# Notebook: a nanobody against a Fictibacillus SLAP domain

## The target and the starting design

The target is a SLAP domain-containing protein from Fictibacillus, and the chain modelled here may be only one domain of it.

Target sequence: MQRLMFEQKWDQTISEQDRALITNLFEQSKHEEGAPVKFTFVRSALNHKGDLLVMCLLHHFGGETLTFSEQELTYYEKGSAVAQSVFTITHTALPPHTSMPWTFIFPKQTVMKQPTLAHGELRL

The binder is a nanobody, a single antibody domain that reaches its target mainly through three loops, CDR1, CDR2 and CDR3.

Starting design: EVQLVESGGGLVQAGGSLRLFCAASGFTFSSYAMAWLRQAPGKRREWVALIFTDGSTYYADSVKDRFTISRDNAKNTVSLQMNSLKPEDTAIYFCARIFQDYPDLWGQGTQVTVSS

Co-folded model of the target and the binder:
Amino acid sequence: MQRLMFEQKWDQTISEQDRALITNLFEQSKHEEGAPVKFTFVRSALNHKGDLLVMCLLHHFGGETLTFSEQELTYYEKGSAVAQSVFTITHTALPPHTSMPWTFIFPKQTVMKQPTLAHGELRL
Amino acid sequence: EVQLVESGGGLVQAGGSLRLFCAASGFTFSSYAMAWLRQAPGKRREWVALIFTDGSTYYADSVKDRFTISRDNAKNTVSLQMNSLKPEDTAIYFCARIFQDYPDLWGQGTQVTVSS
């Protein structure tokens, strides 16, 4: 059965509002769909430097511990590629059958077109 | 109850100074970066200043060397000292709590009006 996990700093600092949002999205999206890894979009934003922040649920449906390392991700809005970068989650591995919220920060220089900050999608 | 309350706004002449205050309650204040953002009529909300948990700071280019952000973790307050004020600084100023580089909480704001 898929489990929801919060990384330690997330667990300590996430608002109750965002915790509830993420928990609801997890219950709606925890179903396997043939891919061992899937992303569920939560929200996007720009920070003070113009970097693009994409918060998602990272779903690991596999039966072995996942180390998310040197993985290229592309962020799309309405089917158009908006940003692309390479990511490593250095302090946490995902246990089998585990989903975890995460924010992927696309540096400003990797942003290829103006984000709308509406609903988006992360793809491997 | 989790809450941010801004104060200290008002009308001031160009070249003048004003100090804004933000009182935080209902959460572990020292665990969060804090910020001031502002919104002028008909414009998008913009970043003004940030202060991180380690005390380091960031300022928008338009306010650099004129504004100073500070925090007092013992009193759960953030302040913004604004010097050499210009008419283009006229805006509603919002105190914000920052979660992972974005604001997840802010108050109702305080009006700053700078007359020429």

Residues are numbered sequentially along each chain. Every structure and every binding outcome below is computed; none has been measured in a laboratory.

In the starting model, CDR3 does much of the work. Binder F99 lies against target W10, T13 and I14, with Q100 also on W10. D101 hydrogen-bonds to target N47, and Y102 bonds to R43 while covering A45. D104 sits near target D18, a pairing of like charges. In CDR1, the Y32 side chain hydrogen-bonds to the backbone of T13. Framework W47 rests on N47 and H48, and CDR2 residues L50 and Y58 both lean on H48.

Each candidate below is compared with the reference, meaning the best design so far.

## Y32G

This CDR1 substitution removes the whole side chain of binder Y32, and with it the hydrogen bond to the backbone of target T13. Predicted binding is sharply reduced, and the reference stays. The model no longer settles on a reliable placement, so there are no new contacts to read. Glycine has no side chain to replace the lost bond, which probably contributes.

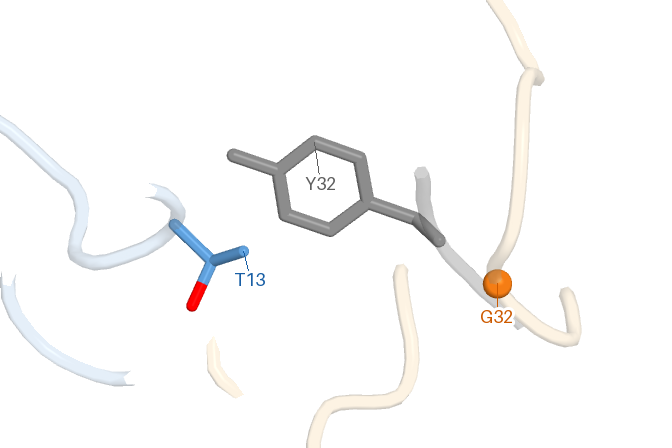
Close-up of Y32G near target T13, with the old side chain in gray, the new one in orange and the target in blue. Here and below, any dashes link polar atoms that lie close in one sampled model; the text counts only contacts that most of the models share.

## Y58L

Binder Y58, in CDR2, rests its ring on target H48. Leucine is also greasy, but it has no ring. Predicted binding falls a long way and the reference is kept. No dependable pose emerges for the candidate. The likely loss is the aromatic surface facing the histidine.

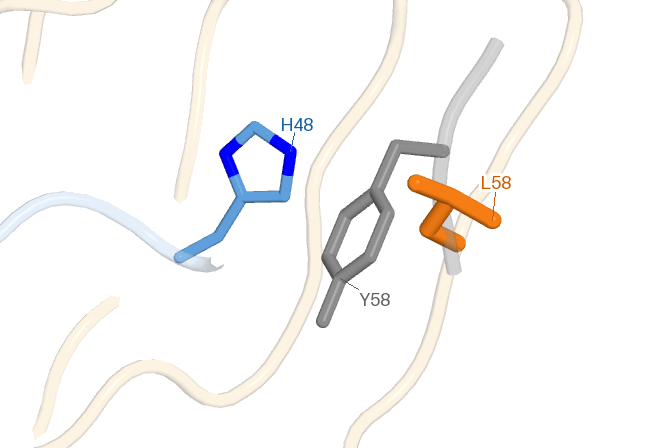
Close-up of Y58L near target H48.

## D104E

Binder D104, in CDR3, is close to target D18, and both are negatively charged. Glutamate keeps the charge and lengthens the side chain. The candidate's predicted binding is reduced, though less drastically than in the two before it, and the reference stands. Its placement is uncertain. A longer acid does nothing to remove the like-charge pairing, which may be part of the problem.

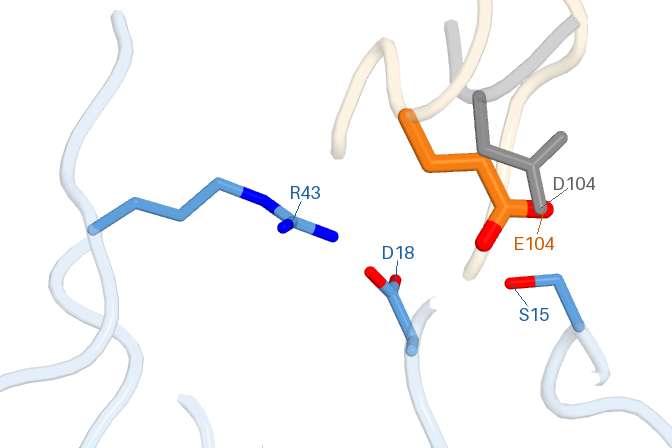
Close-up of D104E near target S15, D18 and R43.

## Y58R + Y102R

Two tyrosines become arginines together: Y58, which covers target H48, and CDR3's Y102, which hydrogen-bonds to target R43 and lies on R43 and A45. Predicted binding drops sharply, so neither substitution is carried forward. The model offers no trustworthy pose. At 102, a positive charge would face the positive R43, a plausible source of repulsion, but the pair cannot show how much each change costs.

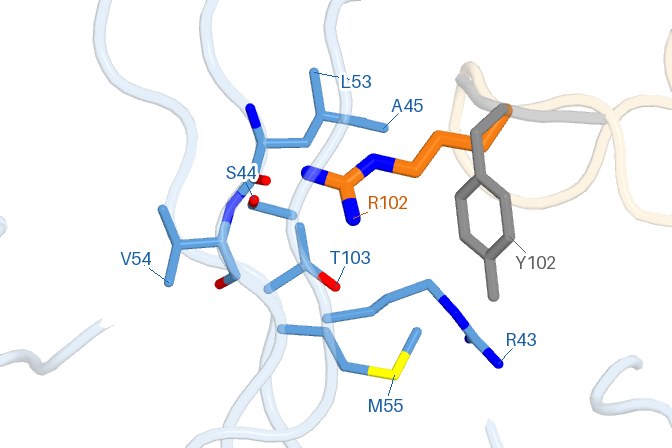
Close-up of Y102R, laid onto the earlier design's pose, near target R43, S44, A45, L53, V54, M55 and T103.

## Y58Q

Position 58 again, where the reference tyrosine packs against target H48. Glutamine is polar and uncharged, with no ring. The result is another large reduction in predicted binding, leaving the reference unchanged. Once more the interface is not confidently placed. Leucine and glutamine differ in polarity but both lack an aromatic ring, so the ring is the likelier requirement.

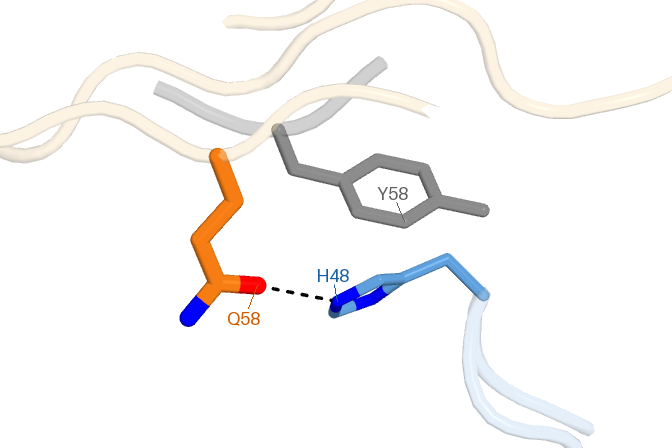
Close-up of Y58Q near target H48.

## Y32F + Y58I

Phenylalanine at 32 keeps the ring but drops the hydroxyl, and so the side-chain hydrogen bond to target T13's backbone. Isoleucine at 58 gives up the ring on H48. Together they leave predicted binding far below the reference, which remains. No reliable contacts can be listed. Loss of the ring at 58 probably hurts, as with leucine, so this candidate does not isolate the cost of the missing hydroxyl at 32.

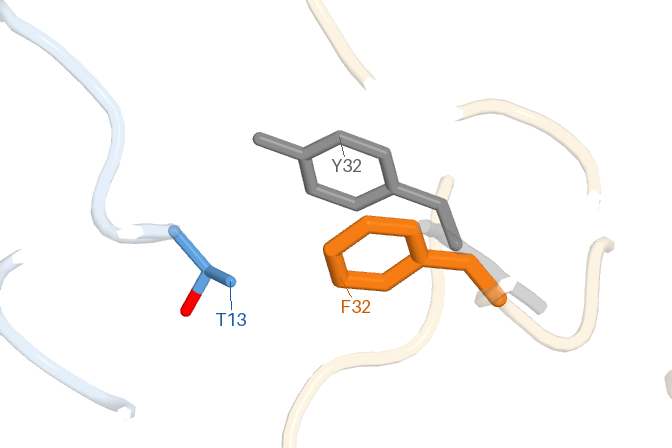
Close-up of Y32F near target T13.

## L50I

Binder L50, in CDR2, packs on target H48. Isoleucine has the same size and greasiness, with its branch closer to the backbone. Predicted binding is improved, and I50 enters the reference. The new side chain still packs on H48, so the contacts themselves do not explain the gain; a better fit of the branched shape is only a possibility.

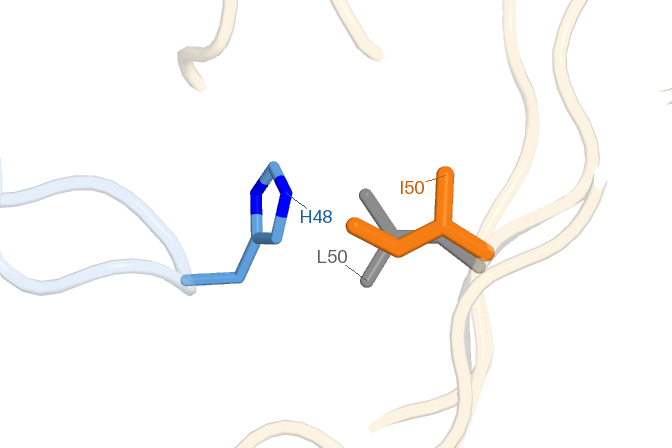
Close-up of L50I near target H48.

## F99I

Binder F99, in CDR3, lies across target W10, T13 and I14. Isoleucine is hydrophobic but smaller and not aromatic. Predicted binding is strongly reduced; F99 stays in the reference. The candidate has no confident placement. Losing the broad ring beside W10 is the probable reason.

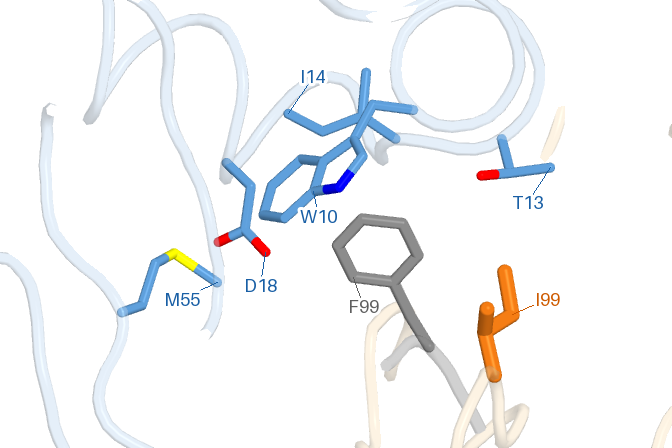
Close-up of F99I near target W10, T13, I14, D18 and M55.

## S31L

In CDR1, binder S31 makes only slight contact with target T13. Leucine swaps a small polar side chain for a larger greasy one. Predicted binding is improved, and L31 joins I50 in the reference. The leucine now packs on T13, while Y102 no longer packs on target R43. The added hydrophobic contact likely outweighs that loss.

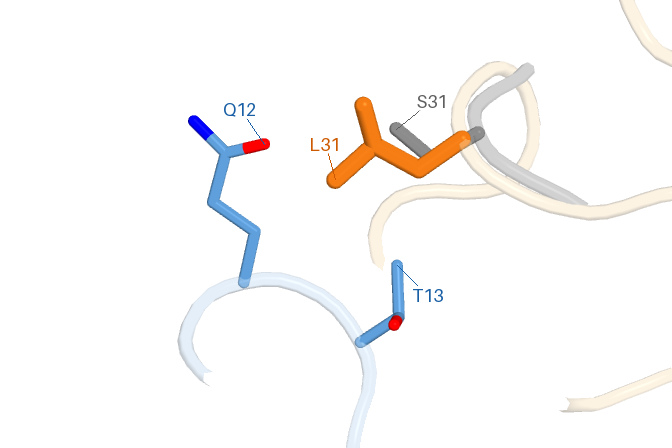
Close-up of S31L near target Q12 and T13.

## L31G

The same position is changed again, this time stripping away the leucine that packs on target T13. The effect is a severe reduction in predicted binding, and L31 is retained. G31 has no lasting contact with the target, although Y102 regains its packing on R43. That recovery evidently does not compensate, which fits the view that a side chain on T13 matters here.

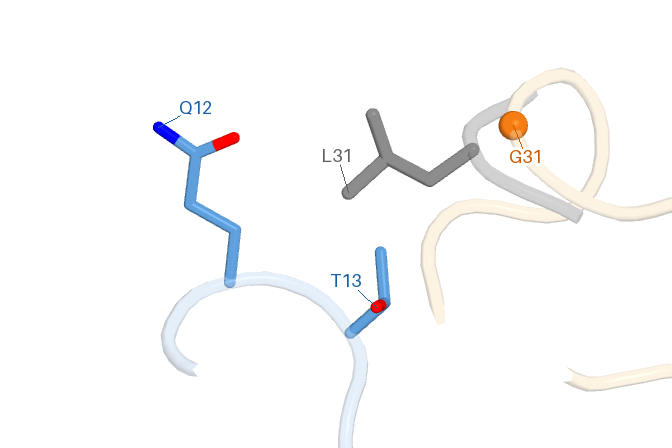
Close-up of L31G near target Q12 and T13.

## D101L

In the current reference, CDR3's D101 hydrogen-bonds to target N47 and packs on N47 and L53. Leucine could suit L53 but cannot make a side-chain hydrogen bond. Predicted binding is greatly reduced, so D101 stays. No firm pose is found. The polar partner for N47 appears to be worth more than extra greasiness.

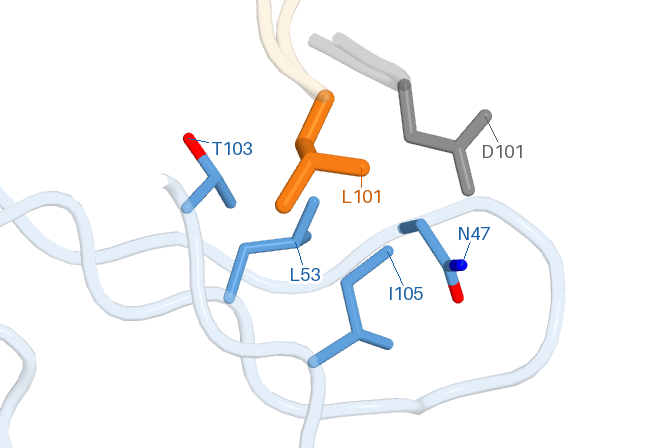
Close-up of D101L, laid onto the earlier design's pose, near target N47, L53, T103 and I105.

## F99M

Methionine at 99 is long, flexible and hydrophobic, replacing the ring that covers target W10, T13 and I14. Predicted binding is reduced, though not as severely as with isoleucine, and the reference is kept. M99 still touches all three residues; Q100 even gains a hydrogen bond to W10, and Y102 packs on R43. The contact list therefore does not account for the drop, but the missing aromatic ring might.

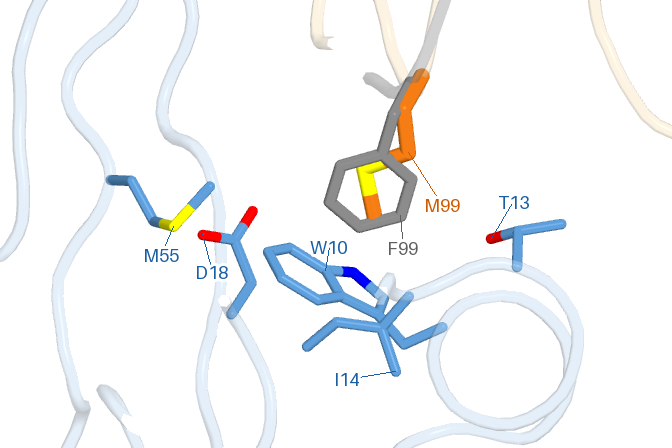
Close-up of F99M near target W10, T13, I14, D18 and M55.

## A33S

Binder A33 is in CDR1 but has no lasting contact with the target. Serine adds a small hydroxyl. Predicted binding is improved, and S33 is carried forward. S33 does not hold onto the target either, so the interface gives no explanation; any benefit may be indirect, within the binder.

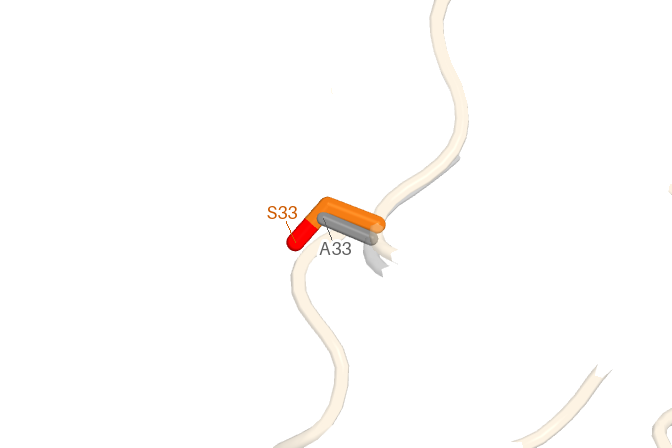
Close-up of A33S, with no target residue near enough to be drawn.

## Y102F

Binder Y102 now packs on target A45. Phenylalanine removes only its hydroxyl. The candidate shows reduced predicted binding and is set aside. Oddly, F102 touches more of the target: R43, S44, A45, L53, M55 and T103. Neighboring D101, however, loses both its hydrogen bond to N47 and its packing there, and that lost polar contact may cost more than the added packing returns.

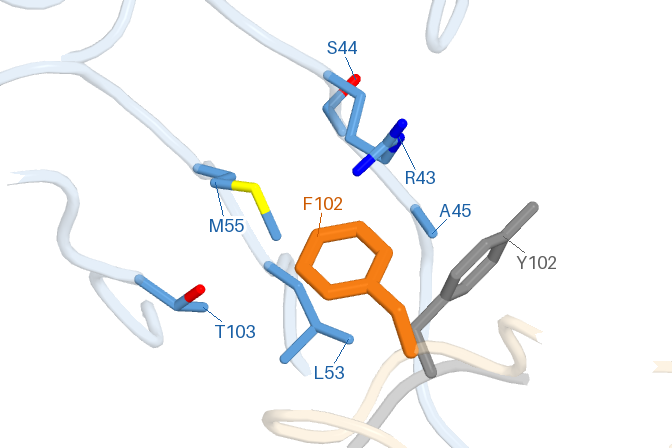
Close-up of Y102F near target R43, S44, A45, L53, M55 and T103.

## F52S + D101E

Here F52, a CDR2 residue that only grazes target H48, becomes the small, polar serine. D101, bonded to target N47 and packed on N47 and L53, becomes the longer acid glutamate. Predicted binding is improved, and both substitutions enter the reference. S52 makes no stable contact. E101 keeps the hydrogen bond to N47 and packs on L53 and I105, though it also comes near the like-charged D51. The longer side chain's added reach may help, but the two changes cannot be credited separately.

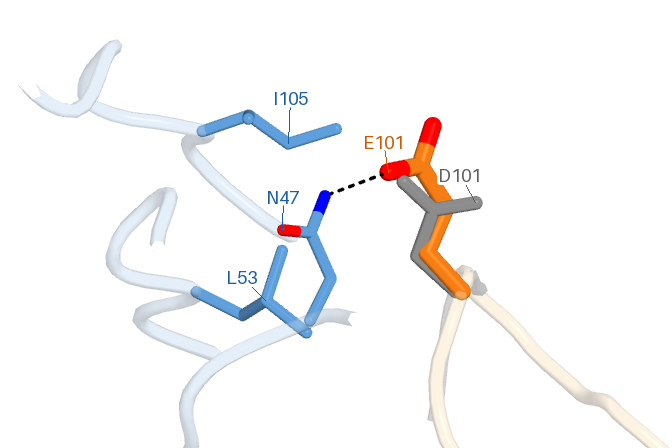
Close-up of D101E near target N47, L53 and I105.

## F99A

Alanine cuts F99 down to a stub, giving up most of the surface on target W10, T13 and I14. Predicted binding is heavily reduced, and F99 remains. A99 just reaches T13. Q100 partly fills in, with a hydrogen bond to T13, packing on I14 and a bond from its own backbone to T103, but E101 loses its bond to N47. The lost hydrophobic bulk is the likely cause.

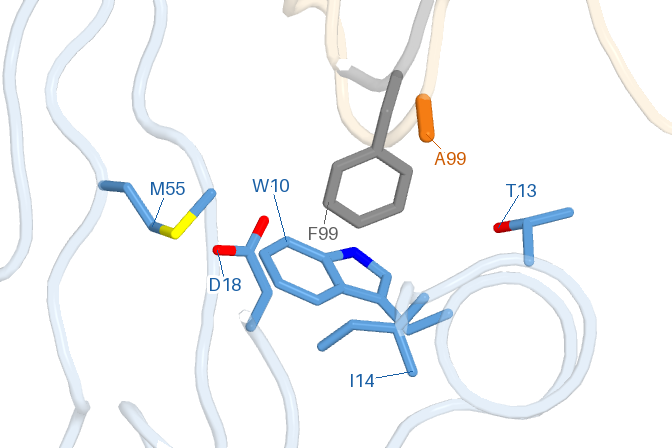
Close-up of F99A near target W10, T13, I14, D18 and M55.

## S52E

Binder S52 has no steady target contact. Glutamate makes it longer and negatively charged. Predicted binding is essentially unchanged, and S52 is kept. E52 finds no lasting partner either, consistent with a position that lies outside the working interface.

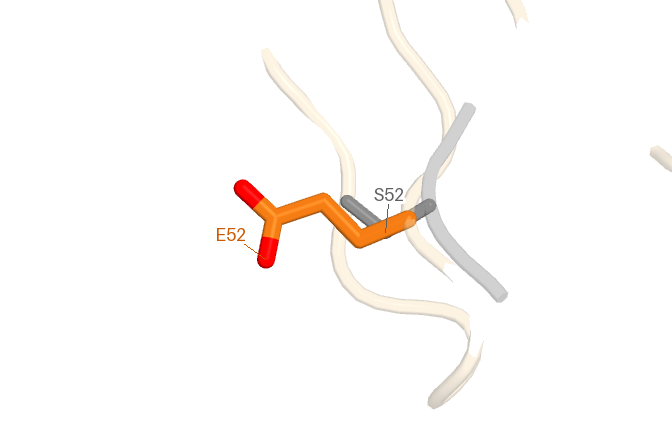
Close-up of S52E, with no target residue near enough to be drawn.

## The final design

The best design carries S31L, A33S, L50I, F52S and D101E, and its predicted binding is far better than that of the start.

Final design: EVQLVESGGGLVQAGGSLRLFCAASGFTFSLYSMAWLRQAPGKRREWVAIISTDGSTYYADSVKDRFTISRDNAKNTVSLQMNSLKPEDTAIYFCARIFQEYPDLWGQGTQVTVSS

Its modelled interface is confident. Y32 now packs on target T13 as well as bonding to its backbone, Q100 reaches W10 and T103, and Y102 covers A45 and L46. D104 remains close to D18.

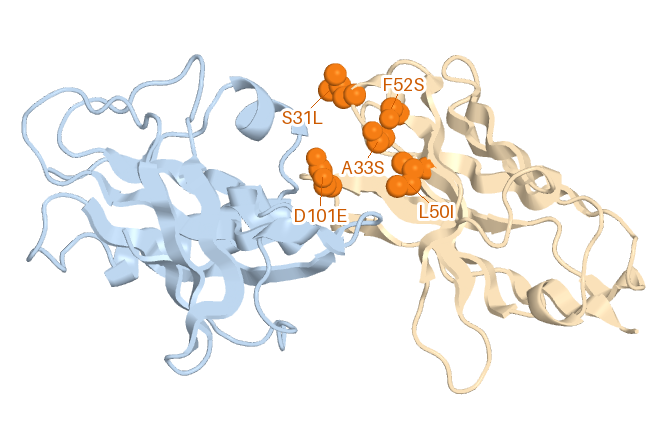
The whole final complex, target in pale blue and binder in pale orange, with the side chains that differ from the start as orange spheres.

## What this target wants from a binder

The predictions favor an aromatic anchor at binder position 99, over target W10, T13 and I14: isoleucine, methionine and alanine all do worse than phenylalanine. They also favor tyrosine at 58, against H48, since no replacement tried there holds up, though two were tested only in pairs.

Around T13, the predictions favor tyrosine at 32 and a greasy side chain at 31; glycine is poor at both. At 50, isoleucine is preferred over leucine on H48, for reasons the contacts do not show.

Facing N47, position 101 calls for an acid that can hydrogen-bond. Leucine fails there, while glutamate looks promising but was tested only alongside F52S. Tyrosine suits 102 better than phenylalanine, and arginine near R43 looks unwise, though it was never tried alone. At 104, near D18, aspartate is preferred to the longer glutamate; a neutral residue remains untested.

Positions 33 and 52 lie off the main contacts. Serine is favored at 33 without a clear reason, and 52 accepts serine or glutamate about equally. The main things to avoid are losing the rings at 99 and 58, and trading the polar contact with N47 for grease.